# Designing a minibinder for DarP

The target is the dual-action ribosomal maturation protein DarP from an unclassified Ferrovum.

Target sequence: MSLDEPISKSQRKREMHDLQALGEALSQLSQDKIKHLALPETLEKALLDVKTFKAHGAIRRQLQYIGKLMREVDPEPLIAYLDQLKGVSREAVALQHLAEQWRQKIIEDIRQLDQFCEAHPEADRTQLRQLAMNAIKEHQAQKPPRSFRQLYRLILEQLTQHTIHIDHDDQN

Starting binder: SKKEFEEAFSELMDEVFEYLDKIDDLTDGEAEDMMDELKSDYKEVKDLFENDGVDSKLLQKYFIKAIIFFNLAKKEYEELRQ

Structure prediction before any mutation:
């Protein structure tokens, strides 16, 4: 209930800057994602057009124009969408880093595979062990790192499947 | 919305499968196991959409997995193509 202060010139400038920043963030989305937002045609076209500009001055002017067009839309659903994408991206990066850490630990000490397989009982221990041993041989022989990449793929599959399984348990 | 999620997920999975097919062509089938795994995920997500009571957290986890494997498949294809 501490409510209505008149909007100051400084506050109005910050709100405009926030909308310009939001418009810039939307312009960095892929073309398909922009089209799925169901934005007004003028705004959608402006967002897609800026992707084709090469001169920094033209890009800057287009982003300012996009910021003005953003006044005509409700920003809250768009902010929520971008926040969700950022959360999804952070989780994806964390899982990729965790998979890299497990691969490195297993290659450095094959006994680490026992700990991984305890946490991931559906993992094929025999296949993972063979891939780890082959990855070591590939590195020593300076061969293309096929088993090194495939070991990562399988670890990542187990980690991502584990997050899916945990989510089922959280529902209950 | 539910329809928008389904369309986005299907588009992403189509792109993943395109890259995996290209990898299989260059590597004589090295992506086959990953492709089978992701086809099973795709079917599971489709089944979830056909049943009422879809859990948005579960669907988000499938979407995160799809993003991860899209990025991986694209990167591996680009490295093999060189």
């Amino acid at each position: 209930m501490s409510l209505d202060e008149p909007i100051s010139k400084s506050q109005r400038k910050r709100e405009m800057h926030d909308l310009q920043a939001l418009g810039e963030a939307l312009s960095q989305l892929s073309q398909d994602k922009i089209k799925h937002l169901a934005l007004p045609e003028t705004l959608e076209k402006a967002l897609l057009d800026v992707k084709t500009f090469k001169a920094h001055g033209a890009i800057r002017r287009q982003l300012q124009y996009i910021g003005k067009l953003m006044r005509e839309v409700d920003p809250e659903p768009l902010i929520a969408y971008l926040d969700q994408l950022k959360g999804v991206s952070r989780e994806a990066v964390a899982l990729q880093h965790l998979a890299e850490q497990w691969r490195q630990k297993i290659i450095e000490d094959i006994r680490q595979l026992d700990q991984f397989c305890e946490a991931h009982p559906e993992a094929d221990r025999t296949q993972l062990r063979q891939l780890a041993m082959n990855a070591i041989k590939e590195h020593q022989a300076q061969k293309p790192p096929r088993s090194f990449r495939q070991l990562y793929r399988l670890i990542l599959e187990q980690l991502t499947q584990h997050t899916i399984h945990i989510d089922h348990d959280d529902q209950n | 919305s539910k329809k928008e999620f389904e369309e986005a997920f299907s588009e992403l999975m189509d792109e993943v499968f395109e890259y995996l097919d290209k990898i299989d062509d260059l590597t004589d089938g090295e992506a086959e196991d990953m492709m089978d795994e992701l086809k099973s995920d795709y079917k599971e997500v489709k089944d979830l959409f056909e049943n009422d009571g879809v859990d948005s957290k579960l669907l988000q986890k499938y979407f995160i997995k799809a993003i991860i494997f899209f990025n991986l498949a694209k990167k591996e294809y680009e490295e093999l193509r060189q």

All structures here are generated by a model, and all effects on binding are predicted from them rather than measured.

## Helix 1 and the face of helix 3

The first design makes the replacement E15K in the binder's helix 1 and ranks better than the start. E15 lies near the target's D32, where the like charges should repel. K15 makes no lasting contact, so the benefit probably comes from relieving that repulsion. Elsewhere, binder N71 gains a hydrogen bond to target Q96. This design becomes the incumbent, the best so far and the basis for further replacements.

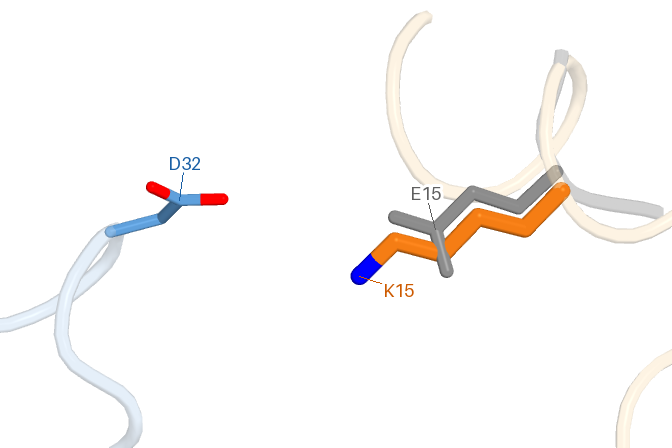
E15K beside target D32, with the old side chain in gray, the new one in orange and target residues in blue. The close-ups each come from a single predicted structure, whose polar contacts are dashed; a bond that most other predictions lack is treated as absent in the text.

I68A, in helix 3, brings a predicted gain. The isoleucine rests against target A92, L95, Q96 and L156, while alanine touches only A92 and L156. A smaller side chain may let the helix settle more comfortably. Binder E30 also gains a salt bridge to target R153, although binder D41 now approaches the like-charged target E157. A68 is carried forward.

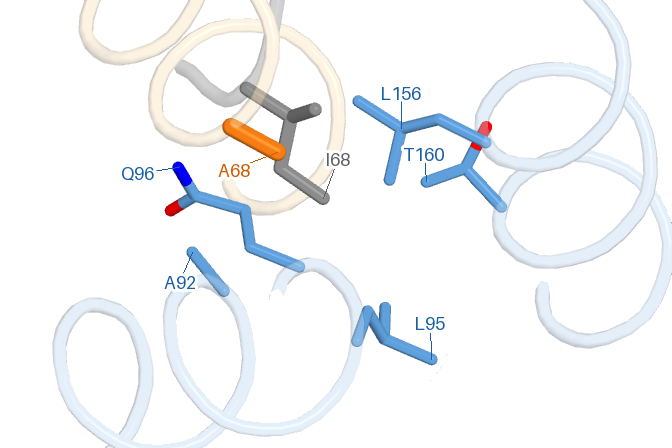
I68A among target A92, L95, Q96 and L156.

Combining I64T, A68P and L72F in helix 3 gives a large predicted loss. In the incumbent, I64 lies against target V88, E91 and A92, and L72 against target Y152, R153 and L156. The variant cannot be placed on the target with confidence. Proline disrupts helices and is a natural suspect, but the more polar threonine or bulkier phenylalanine could also contribute.

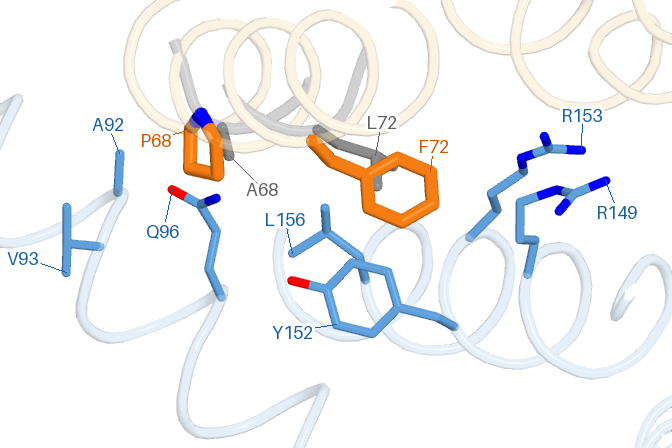
A68P and L72F overlaid on the incumbent's pose, near target A92, Q96, Y152 and L156.

The design with M34H, I64V and L80F ranks far worse. M34, in helix 2, normally leans on target R153, whereas L80, late in helix 3, only grazes target R149. Valine may leave a gap where I64 meets target V88 and A92, but no reliable complex emerges to test this.

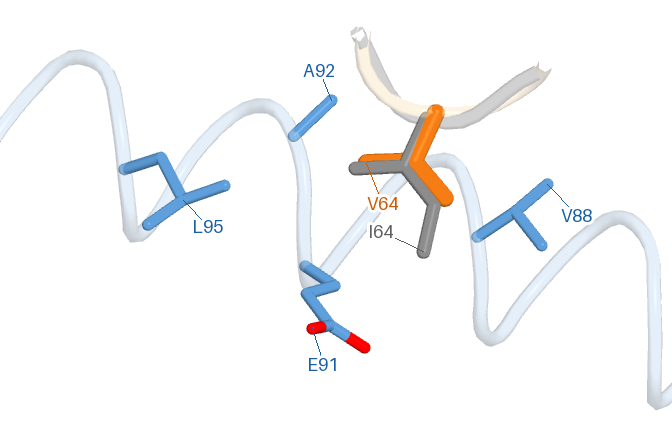
I64V overlaid on the incumbent's pose, facing target V88, E91, A92 and L95.

## The flanks of the interface

With E4V, T27E and Q60S, the binder is predicted to bind much worse. These replace E4 of helix 1, which touches target H36; T27, a loop residue at the edge of target R146 and R149; and Q60 of helix 3, which covers target V88. Serine may be too short to do the same, though the variant's placement is too uncertain to say.

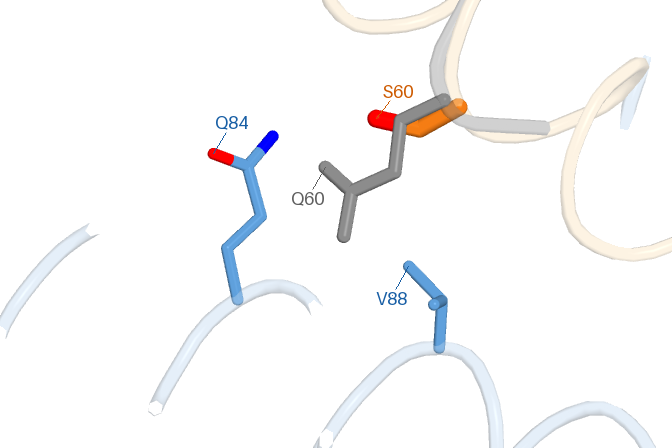
Q60S overlaid on the incumbent's pose, beside target Q84 and V88.

E30R with L58Y also makes a far poorer predicted binder, with no dependable docking position. E30, in helix 2, forms salt bridges with target R146, R149 and R153, so arginine would turn attraction into repulsion. That seems the likelier cause, since L58 of helix 3 only brushes target I164 and H168, but neither replacement is tested alone.

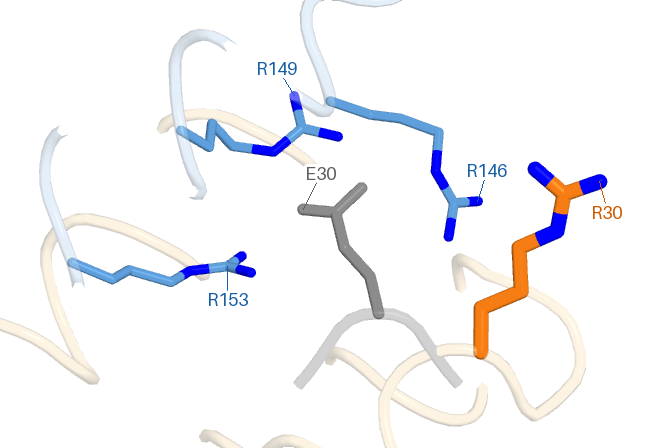
E30R overlaid on the incumbent's pose, near target R146, R149 and R153.

E37S, in helix 2, leaves the ranking essentially unchanged. E37 presses against target E157 despite their shared charge, and serine offers a hydrogen bond instead. The better polar match may be offset by lost packing. The incumbent keeps E37.

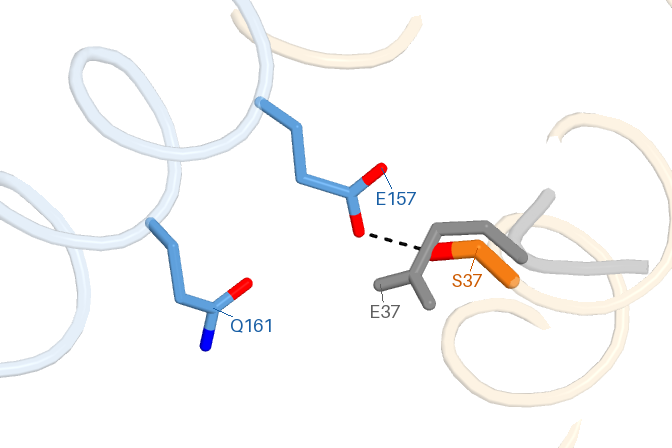
E37S beside target E157 and Q161.

The helix 1 pair E7R and E11F is expected to be a weaker binder. Arginine preserves E7's hydrogen bond to target H36 and adds packing there. Phenylalanine removes E11's like charge near target D32, but hardly reaches that residue. The contacts do not explain the loss, and the pair is dropped.

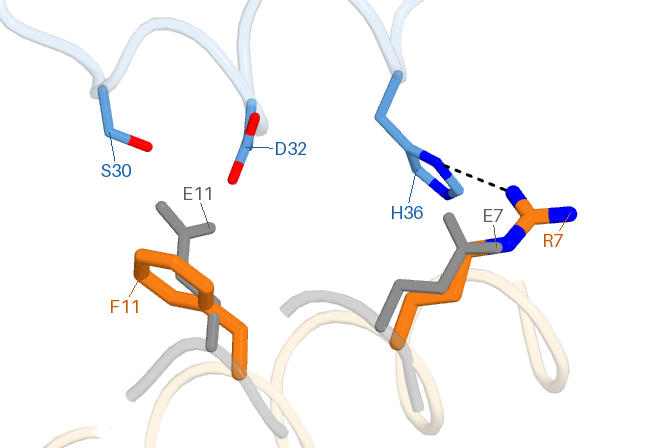
E7R and E11F near target S30, D32 and H36.

D55S, Y62M and A68N together rank far below the incumbent. D55, in a loop, has no persistent target contact to lose, while Y62 of helix 3 rests on target I164. Asparagine would bring a larger, polar group to where A68 meets target A92 and L156. That is plausibly a poor fit, but the model offers no trustworthy arrangement to inspect.

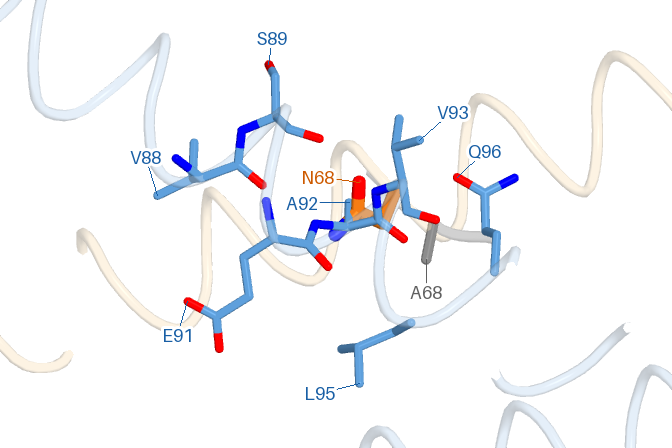
A68N overlaid on the incumbent's pose, near target A92, L95 and Q96.

The design carrying E4F, E37Q and I67V is a better predicted binder. Position 4 moves from target H36 to L37, a hydrophobic partner suited to phenylalanine. Q37 sheds the charge facing target E157 and, unlike the earlier serine, both hydrogen-bonds to it and packs against it. In helix 3, V67 keeps the isoleucine's contacts with target V88 and A92. The credit cannot be divided, and all three enter the incumbent.

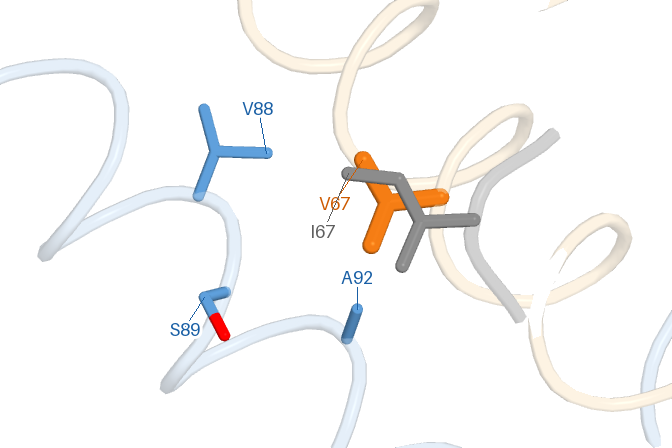
I67V facing target V88, S89 and A92.

## Around the target's arginines and D32

F5Y with M34D produces a large predicted loss. F5, in helix 1, only skims target Q84, while M34 lies along target R153. Aspartate might seem a good partner for arginine, but it gives up methionine's long nonpolar surface. The variant has no convincing placement, and the effect of M34D cannot be separated from that of F5Y.

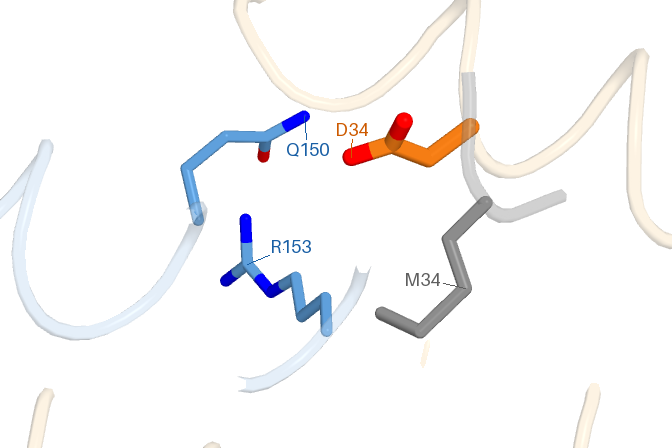
M34D overlaid on the incumbent's pose, beside target Q150 and R153.

F4E, K15L and I64T are predicted to bind far worse as a set. In the incumbent, F4 touches target L37, K15 now forms a salt bridge with target D32, and I64 covers target V88 and A92. Each replacement removes chemistry suited to its partner, so any could explain why the model no longer settles on a complex.

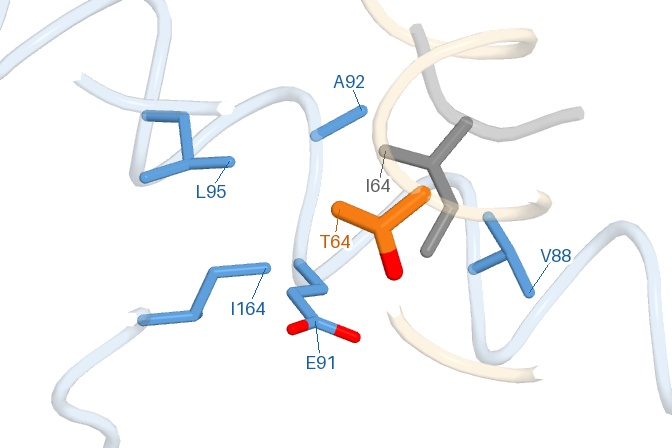
I64T near target V88, E91, A92 and L95.

The combination of F4Y, E30L and K57Y ranks much worse. The binder shifts, and none of the new side chains holds a steady contact. Position 4 leaves target L37, and position 30 loses its salt bridges to target R149 and R153, which leucine cannot form. K57, in helix 3, had no regular partner to begin with. Binder Q37 and L72 also lose packing against target E157 and L156, respectively.

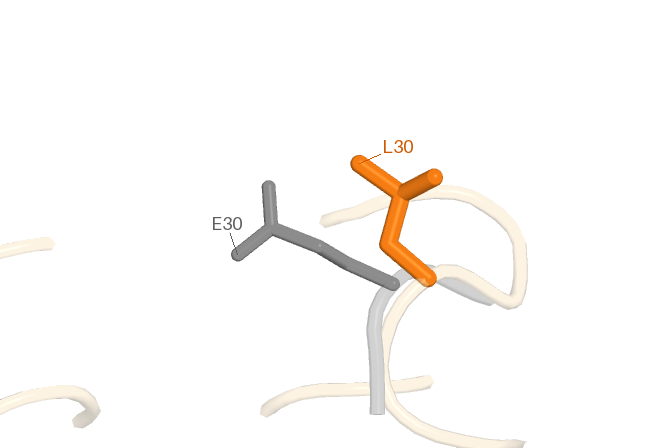
E30L, with the old binder laid onto the new pose and no target residue close enough to draw.

E11D in helix 1 and D33E in helix 2 yield a predicted gain. E11 had been pressed against target H36 and the like-charged D32, and D33 had grazed target Q150. Neither new residue keeps a steady contact, and the binder shifts. Its L20 now rests on target R153, and its D24 forms salt bridges with target R146 and R149, while its E30 loses contacts with these arginines. The benefit may lie in this rearrangement or in withdrawing an acid from target D32. Both replacements join the incumbent.

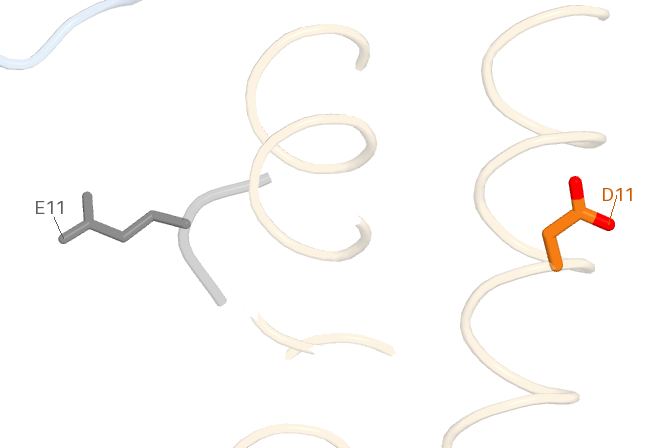
E11D, with the old binder laid onto the new pose and no target residue close enough to draw.

## Helix 3 along target Y152 to T160

With D21S, A68R and L72F, the design is expected to be a much weaker binder. D21, in helix 1, has only a glancing contact with target R153, while A68 now sits against target Q96 and L156, and L72 against target Y152. Enlarging both helix 3 residues may crowd this face, although no credible complex is available to confirm it.

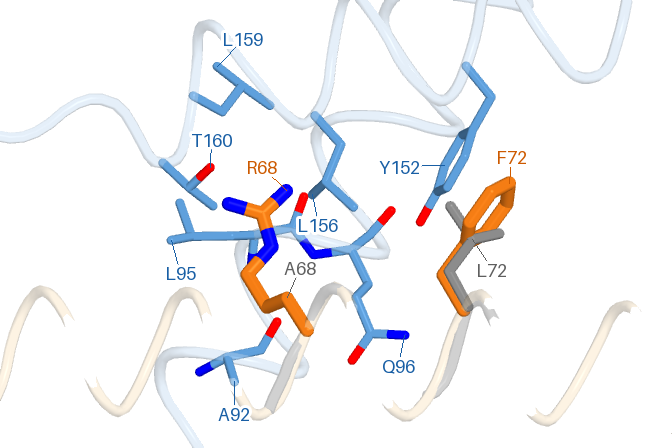
A68R and L72F overlaid on the incumbent's pose, near target Q96, Y152 and L156.

K65F alone causes a large predicted loss. Lysine packs against target T160, and phenylalanine keeps that contact while also reaching target I164. Extra packing is therefore no guarantee of improvement. Losing lysine's charge or flexibility may matter, as may the new approach of binder D47 to the like-charged target D32.

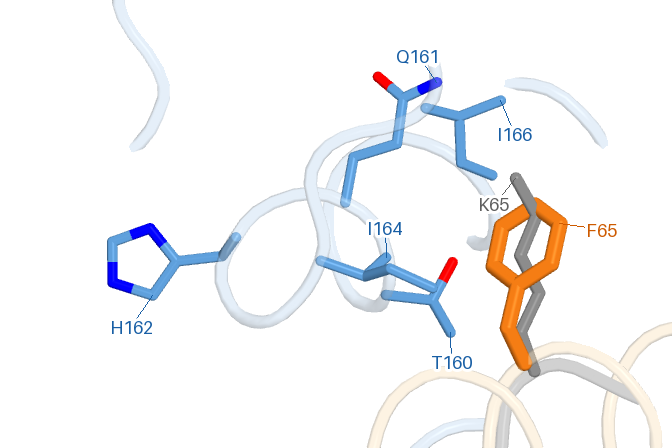
K65F beside target T160, H162 and I164.

K65H ranks worse than the incumbent. Histidine packs on target T160 and hydrogen-bonds to it. Elsewhere, binder K61 gains a salt bridge to target D167, but binder E76 loses one to target R149. Both rings tried here fall short, suggesting that the position prefers a flexible, positively charged side chain. K65 stays.

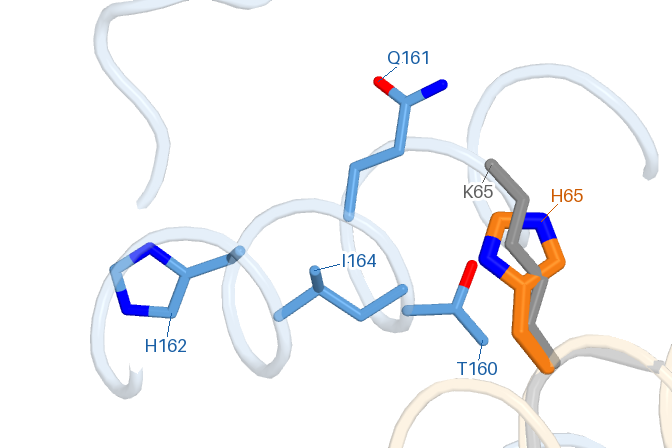
K65H beside target T160, Q161 and H162.

## The interface as a whole

The best design carries E4F, E11D, E15K, D33E, E37Q, I67V and I68A, and it ranks far better than the start, with a confidently modelled interface.

Final binder: SKKFFEEAFSDLMDKVFEYLDKIDDLTDGEAEEMMDQLKSDYKEVKDLFENDGVDSKLLQKYFIKAVAFFNLAKKEYEELRQ

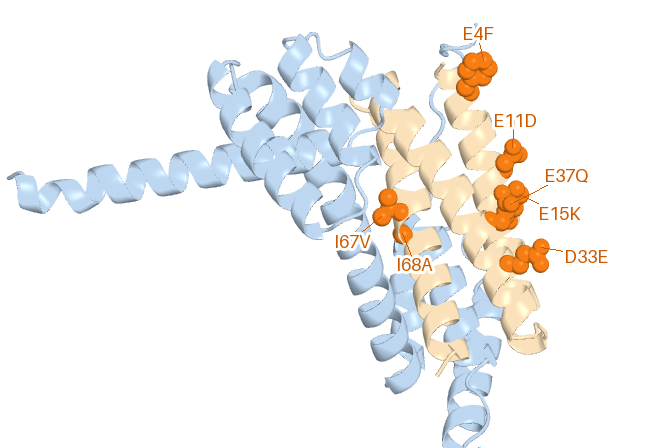
The final complex, with the target in pale blue, the binder in pale orange and side chains that differ from the start as orange spheres.

The predictions favor a largely nonpolar face on the binder's helix 3. F63, I64 and V67 cover the patch around target V88 and A92, while A68, F69 and L72 meet target L156 and Y152. Position 68 does better with alanine than isoleucine, and position 65 with lysine than either ring tried. Binder F49, E50 and V54 extend the packing to target L85, though they were never varied.

Around this face, the predictions favor complementary polar groups: acidic binder D24 and E76 at target R146 and R149, basic binder K75 at target E100, and binder N71 hydrogen-bonding to target Q96. Binder L20 adds packing along target R153.

They disfavor glutamate at binder position 15, where it can approach target D32. Shrinking I64, enlarging L72, replacing M34, removing the acid at 30, and putting proline, asparagine or arginine at 68 also look best avoided. Those warnings are less certain, because each such replacement was tried only alongside others.